The target is the flavodoxin-like domain of S-adenosyl-L-methionine-dependent tRNA 4-demethylwyosine synthase from rice (Oryza sativa subsp. japonica): PTLLYASATGTSKALAAGLSRRLAEAGVTAHPADAAAFDPDDLPSLPLLLLVLPTHDGGAPPPAAAFLARWLEESAADFRAGAALLSGLRFAVFGVGSRAYGETFNAAARSFSRWLRALGAAEVVAVGEGDVDGGDLEVVFEEWCGRVV

The starting binder is a 125-residue nanobody: QVQLQESGGGLVQAGGSLRLSCTTSGFTDSIYYLSWFRQAPGEEREFVGAINLYYDLTYYADSVKGRFTISRDNAKNTFYLQMNSLKTEDTAVYYCAAILELRRNLSRPENYDYWGQGTQVTVSS

Predicted structure:
């Protein structure tokens, strides 16, 4: 499996490290990697993608995930891209957001899920909706991890 | 026997710095959160900050953000509160507290299973 984080404040990286440890306890090796270094052209060959990413102002993806986000969005909107471009891919996304943003709360994570599904990938668990301001981020993350592992 | 023991308190001038330590011992179960609270005379205990020991994520009360930093040394079972740019309003008894299970709402003292005895911090003008 490929485990990516898009860090703005270190929170996504820390959560990804925790998921990596839980996967290792279950006998699965997945080292966390920065989304900025990931080549989206590798996506069709992956069996499983796990993403931990924040949402930035206006619902935008963080800079570290901006290239991946644009690749996904453009591929999903392109009629000539096969609707099954990512049909062999399973995925799960956890969003690190703040409810202070209202309607854009975790919008980046929801957009990634939508784009991946439009390209034929299978979402294995619902998007995790973490809230850095609510005092429950780790509770929500642990619950989401239990569904993934 | 389970214990939390604070140290490092003292008298410091406004604008100065001080580091508090909390040493944990006797725990047979994993601690999920270690936190700092403080209590000025006549006031309720106030949340200062916390660390999740599995993820190394830290949280701070708005009144101390940017001035206080929590860190830990797993080899010594010790976690720290580095207090910079101290103000007279920071004068209080500082307490270390622990939660042994995942829990919401870290700012509520009633959610903590174990408490230290406190260390006095006095910030003079």
């Amino acid at each position: 499996p490929t485990l990516l984080y898009a860090s703005a404040t270190g929170t996504s990286k820390a959560l990804a490290a925790g998921l990596s440890r839980r996967l290792a306890e279950a006998g699965v090796t997945a080292h966390p990697a920065d989304a900025a270094a990931f080549d989206p052209d590798d996506l069709p060959s992956l069996p499983l993608l796990l993403l931990v990413l924040p949402t930035h102002d206006g619902g935008a993806p963080p800079p570290a995930a901006a290239f991946l986000a644009r690749w996904l969005e453009e591929s999903a909107a392109d009629f000539r891209a096969g609707a099954a471009l990512l049909s062999g891919l399973r995925f799960a996304v956890f969003g690190v957001g703040s409810r202070a943003y209202g309607e854009t709360f975790n919008a980046a994570a929801r957009s990634f899920s939508r784009w991946l599904r439009a390209l034929g990938a299978a979402e294995v668990v619902a998007v995790g909706e973490g809230d850095v301001d609510g005092g429950d981020l780790e509770v929500v993350f642990e619950e989401w991890c239990g569904r993934v592992v | 026997q389970v214990q939390l023991q604070e140290s490092g308190g003292g008298l410091v001038q406004a604008g100065g710095s001080l580091r508090l330590s909390c040493t944990t011992s006797g725990f047979t179960d994993s601690i999920y959160y270690l936190s700092w609270f403080r209590q000025a005379p006549g006031e309720e205990r106030e949340f200062v900050g916390a660390i999740n020991l599995y993820y190394d994520l830290t949280y701070y009360a708005d009144s101390v953000k940017g001035r206080f930093t929590i860190s830990r040394d797993n080899a010594k079972n010790t976690f720290y509160l580095q207090m910079n740019s101290l103000k007279t309003e920071d004068t209080a008894v500082y307490y270390c507290a622990a939660i042994l299970e995942l829990r919401r709402n870290l700012s509520r003292p009633e959610n903590y299973d174990y408490w230290g005895q406190g260390t006095q911090v006095t910030v003079s003008s």

All structures and binding effects described here are computed, and none has been measured. Numbering runs sequentially along each chain, without an antibody scheme.

The site spans two helical stretches of the target, around Thr11 to Arg21 and Leu137 to Glu143, and the loop from Val132 to Asp136. It combines nonpolar surface with several acidic side chains. The binder's Tyr33 (CDR1) and Tyr59 (CDR2) hydrogen-bond to target Glu138. CDR2 also covers target Ala14 and Leu15, while CDR3 reaches Asp136 and Val139.

The first variant changes the binder's CDR3 with Leu102→Tyr. The leucine rests against target Glu138, Val139 and Glu142. Predicted affinity falls, and the model finds no reliable placement for the binder. A long aromatic side chain may not fit where the compact leucine does.

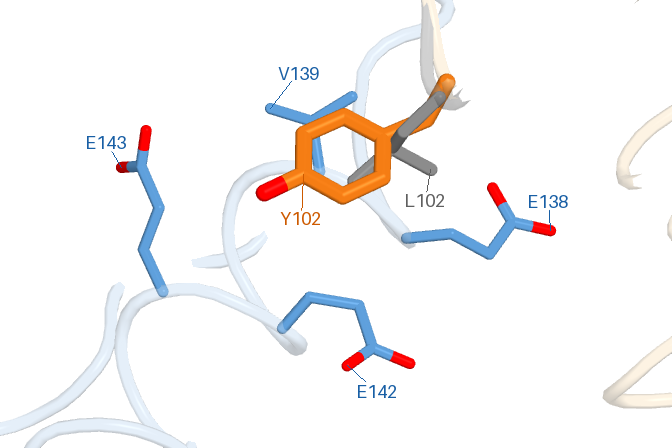
Leu102→Tyr beside target Glu138, Val139, Glu142 and Glu143, with the old side chain gray, the new one orange and target residues blue. Only one of the repeated predictions is pictured each time, with dashes for its possible hydrogen bonds; the description keeps to bonds found in a majority of the models.

Tyr33→Gln, also made on the starting design, replaces a hydrogen-bond partner of target Glu138. This variant is probably less likely to bind, by the model, and its position is uncertain. Glutamine can donate hydrogen bonds too, but may lack the necessary reach and rigidity.

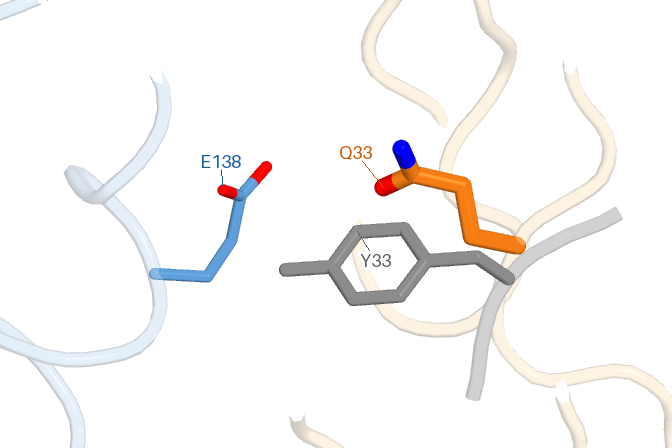
Tyr33→Gln, shown with target Glu138.

In CDR2, Tyr54→Lys alters a residue that lies against target Gly18 and Arg22 and shares a backbone hydrogen bond with Arg21. The result is expected to be a weaker binder. No dependable complex emerges, though a positive charge would plausibly be unwelcome beside the target's arginines.

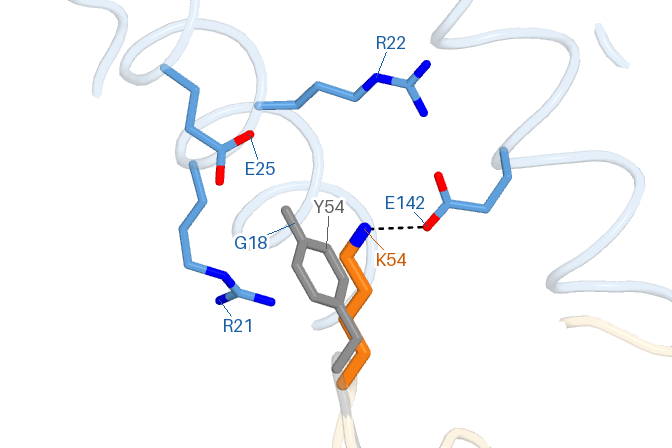
Tyr54→Lys with target Gly18, Arg21, Arg22, Glu25 and Glu142.

Tyr54→Trp offers the same target residues a larger aromatic ring. Predicted affinity falls, again without a trustworthy structure. Aromatic character alone seems insufficient, and tyrosine's size or hydroxyl may matter. The start remains the best design so far.

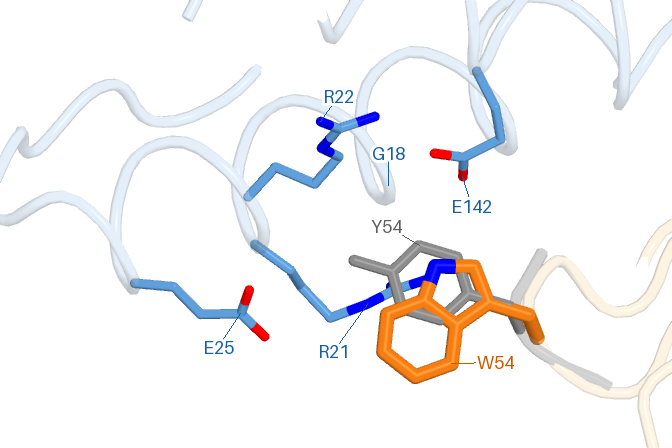
Tyr54→Trp with target Gly18, Arg21, Arg22, Glu25 and Glu142.

Leu106→Ile reshapes a CDR3 residue that has no consistent contact with the target. Predicted affinity rises slightly, and the change is carried forward. Ile106 just grazes target Gly135, while some packing is lost elsewhere: binder Tyr55 against Glu142, Leu57 against Glu138 and Arg104 against Asp136. These contacts do not readily explain the small gain.

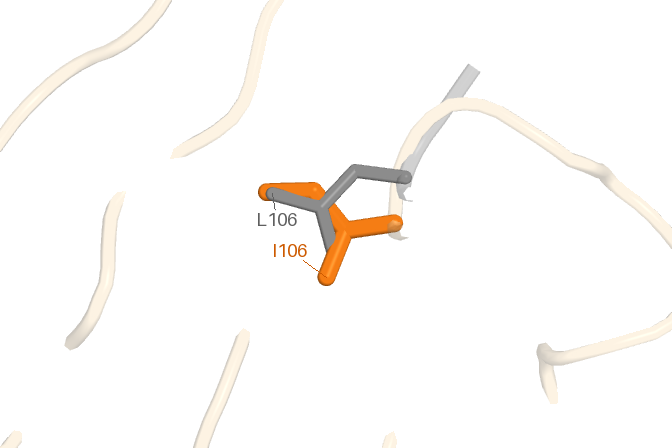
Leu106→Ile, with no target residue near enough to be drawn.

On that design, Leu57→Ile moves the branch point of a CDR2 side chain that covers target Thr11, Ala14 and Leu15. Predicted affinity is essentially unchanged, so leucine stays. The isoleucine keeps Ala14 and Leu15 but loses Thr11, while binder Tyr33, Tyr55 and Arg104 gain packing against target Glu138, Glu142 and Asp136, respectively. The gains and the loss may cancel.

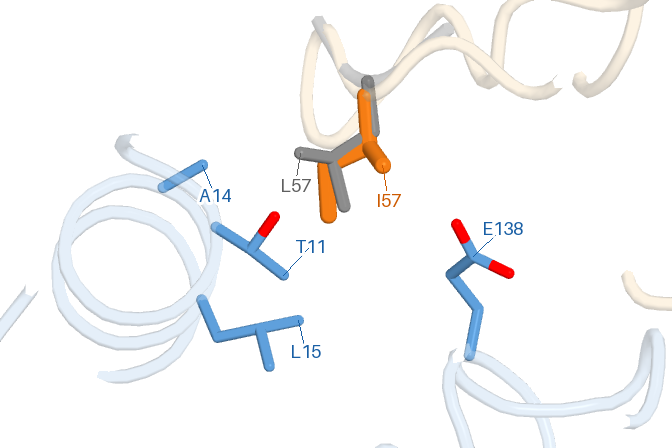
Leu57→Ile with target Thr11, Ala14, Leu15 and Glu138.

Arg103→Ile replaces a CDR3 residue that only brushes target Val139. By the model, the variant is less likely to bind, and it has no well-defined position on the target. So faint a contact hardly accounts for this. The arginine may support the loop's shape or complement the site's negative charge.

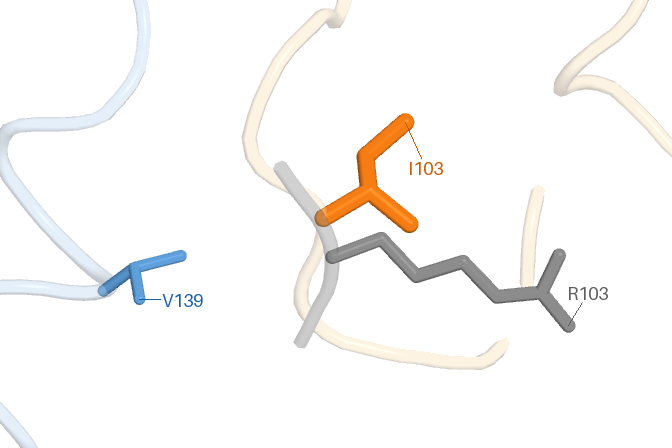
Arg103→Ile, shown with target Val139.

Leu57→Gln puts a polar amide where leucine meets target Thr11, Ala14 and Leu15. Predicted affinity falls sharply, and the binder cannot be placed with confidence. Burying an amide against this largely nonpolar patch would probably cost it hydrogen bonds to water with little in return.

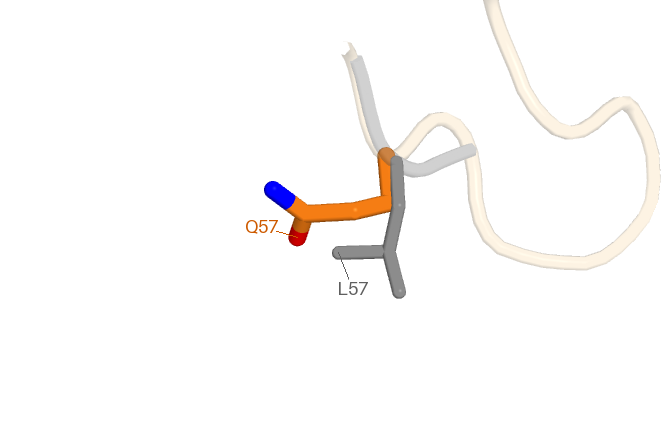
Leu57→Gln, with the earlier binder superimposed on the variant's pose and no target residues drawn.

Tyr54→Trp is now made in the design carrying Ile106, where the tyrosine leans on target Arg21 and shares a backbone hydrogen bond with it. A weaker binder is expected, with no reliable structure to inspect. The matching results in both backgrounds suggest that the bulkier ring suits this position poorly.

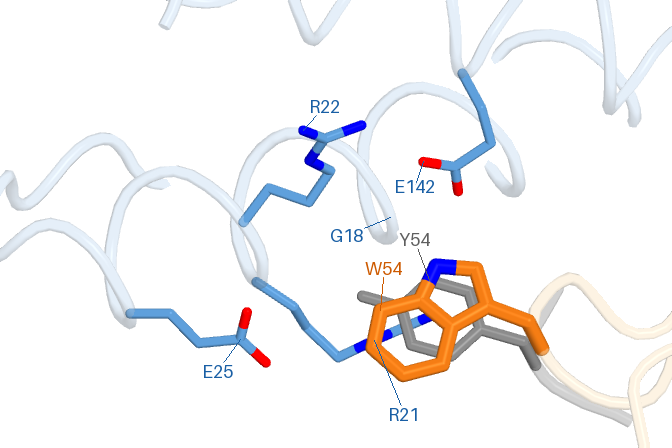
Tyr54→Trp in the Ile106 design, with target Gly18, Arg21, Arg22, Glu25 and Glu142.

Asn52→Ser shortens a CDR2 side chain that sits against target Glu138. Predicted affinity rises, making Ser52 with Ile106 the best design so far. The serine hydrogen-bonds to Glu138, and binder Tyr32 now does too, while Tyr33 trades its hydrogen bond for packing. Framework Lys65 gains a salt bridge to target Asp133, and binder Tyr54 stops leaning on Arg21. The small hydroxyl-bearing side chain probably lets the glutamate settle among better-placed donors.

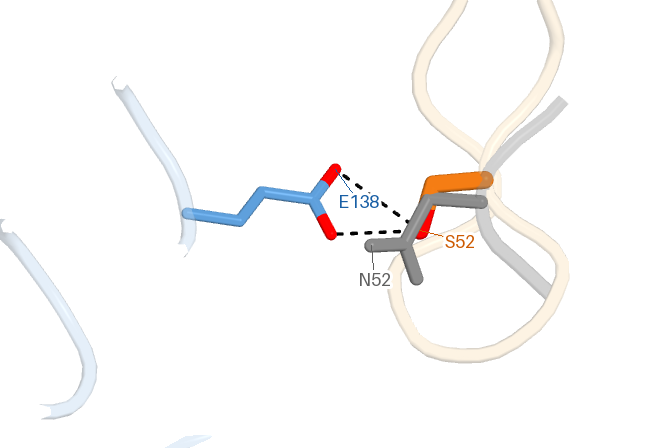
Asn52→Ser, shown with target Glu138.

In CDR1, Tyr32→His swaps one of those new hydrogen-bond partners of target Glu138. Predicted affinity holds about level, and tyrosine is retained. Histidine makes the same bond, which may be why it is tolerated. Binder Tyr33 recovers its hydrogen bond and Tyr54 its packing, but Tyr55 loses contact with target Gly18, as does Leu57 with target Leu15.

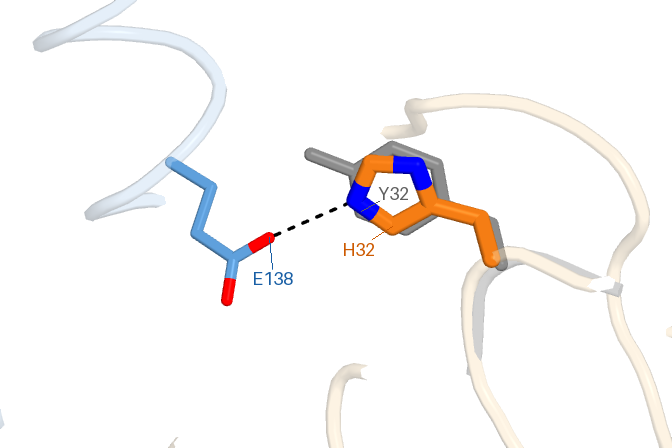
Tyr32→His, shown with target Glu138.

Leu57→Ile is next made alongside Ser52, with the leucine still covering target Thr11, Ala14 and Leu15. This variant is expected to be a stronger binder and becomes the best design so far. Ile57 keeps the whole patch, including Thr11, and binder Tyr59 gains contact with target Leu137. Less favorably, binder Tyr54 loses its backbone hydrogen bond, and framework Asp62 approaches the like-charged target Asp133.

The same change was neutral with Asn52, so Ser52 may seat CDR2 in a way that suits isoleucine's shape. A neutral change can be worth repeating once the surrounding interface has shifted.

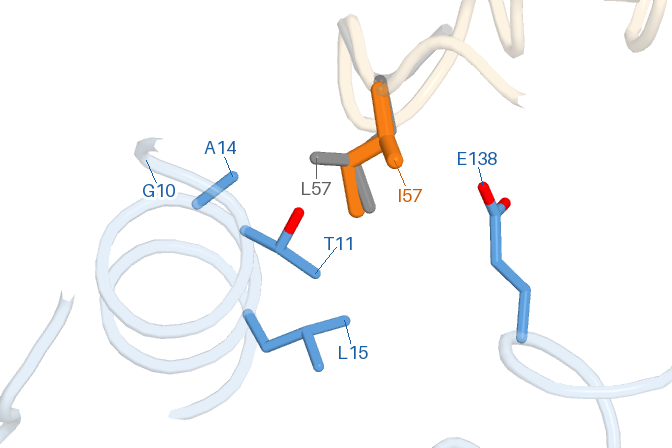
Leu57→Ile in the Ser52 design, with target Gly10, Thr11, Ala14, Leu15 and Glu138.

Ile57→Trp brings a much larger side chain to the contact with target Thr11, Ala14 and Leu15. The model rates this variant far less likely to bind and gives no convincing complex. Together with the glutamine result, this suggests that the patch needs a residue that is both nonpolar and modest in size.

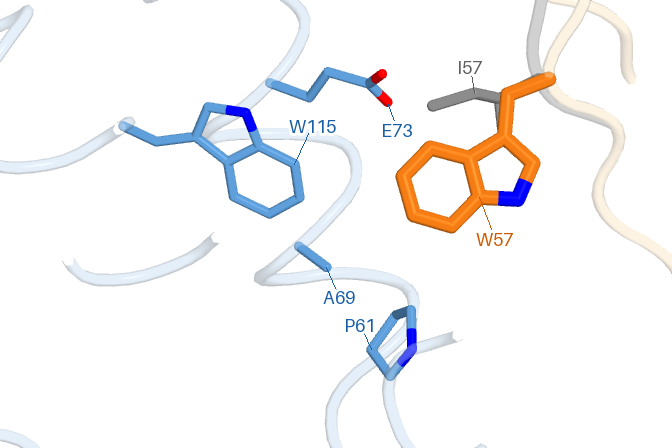
Ile57→Trp, with the earlier binder superimposed on the variant's pose, beside target Pro61, Ala69, Glu73 and Trp115.

Tyr33→Asn removes a ring that now rests against target Glu138 without hydrogen-bonding to it. Predicted affinity probably falls, so tyrosine stays. Asn33 makes no lasting contact with the target, and binder Arg104 loses both its packing and its salt bridge with target Asp136. As with glutamine here, a smaller amide seems unable to stand in for the ring.

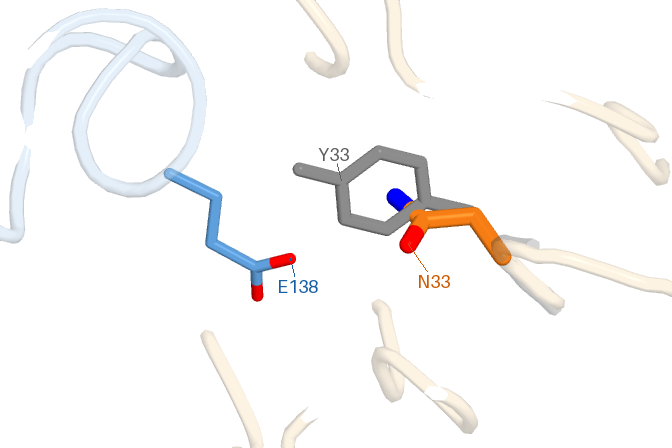
Tyr33→Asn, shown with target Glu138.

The best design overall combines Asn52→Ser, Leu57→Ile and Leu106→Ile. It is expected to be a far stronger binder than the start, although its interface is modelled with only moderate confidence.

Its sequence is: QVQLQESGGGLVQAGGSLRLSCTTSGFTDSIYYLSWFRQAPGEEREFVGAISLYYDITYYADSVKGRFTISRDNAKNTFYLQMNSLKTEDTAVYYCAAILELRRNISRPENYDYWGQGTQVTVSS

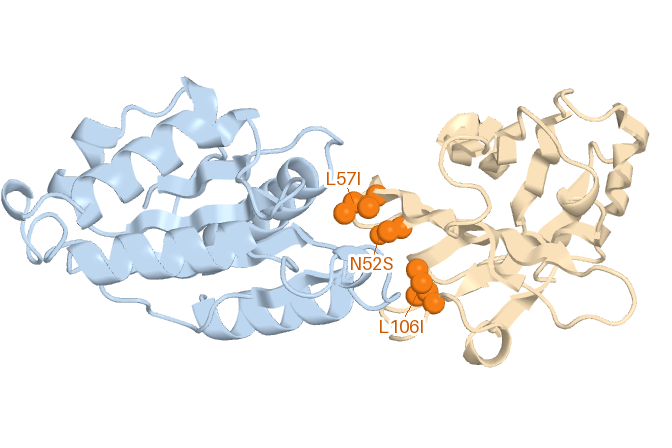
The whole final complex, with the target pale blue, the binder pale orange, and the changed side chains Ser52, Ile57 and Ile106 as orange spheres.

Against this target, the predictions favor a binder that surrounds Glu138 with hydrogen-bond donors and rings. On the binder, that means a small serine at 52, tyrosine at 59, tyrosine or histidine at 32, and probably tyrosine at 33. Target Thr11, Ala14 and Leu15 are best covered by a medium-sized aliphatic residue at 57, preferably isoleucine when Ser52 is present. Binder Tyr55, never varied, bridges the helices by touching target Leu15 and Phe141 and hydrogen-bonding to Glu142.

In CDR3, the favored design sets Leu102 against target Glu138, Val139 and Glu142, while binder Asn105 and Ile106 meet the target loop at Gly135. Positive charges complement the acidic surface, with binder Arg104 pairing with Asp136 and Glu143, and framework Lys65 with Asp133.

The predictions argue against glutamine or tryptophan at binder position 57 most strongly, and also against tyrosine at 102, lysine or tryptophan at 54, isoleucine at 103 and probably amides at 33. They favor keeping binder Tyr54 and Arg103, even though neither is a main contact in the final model.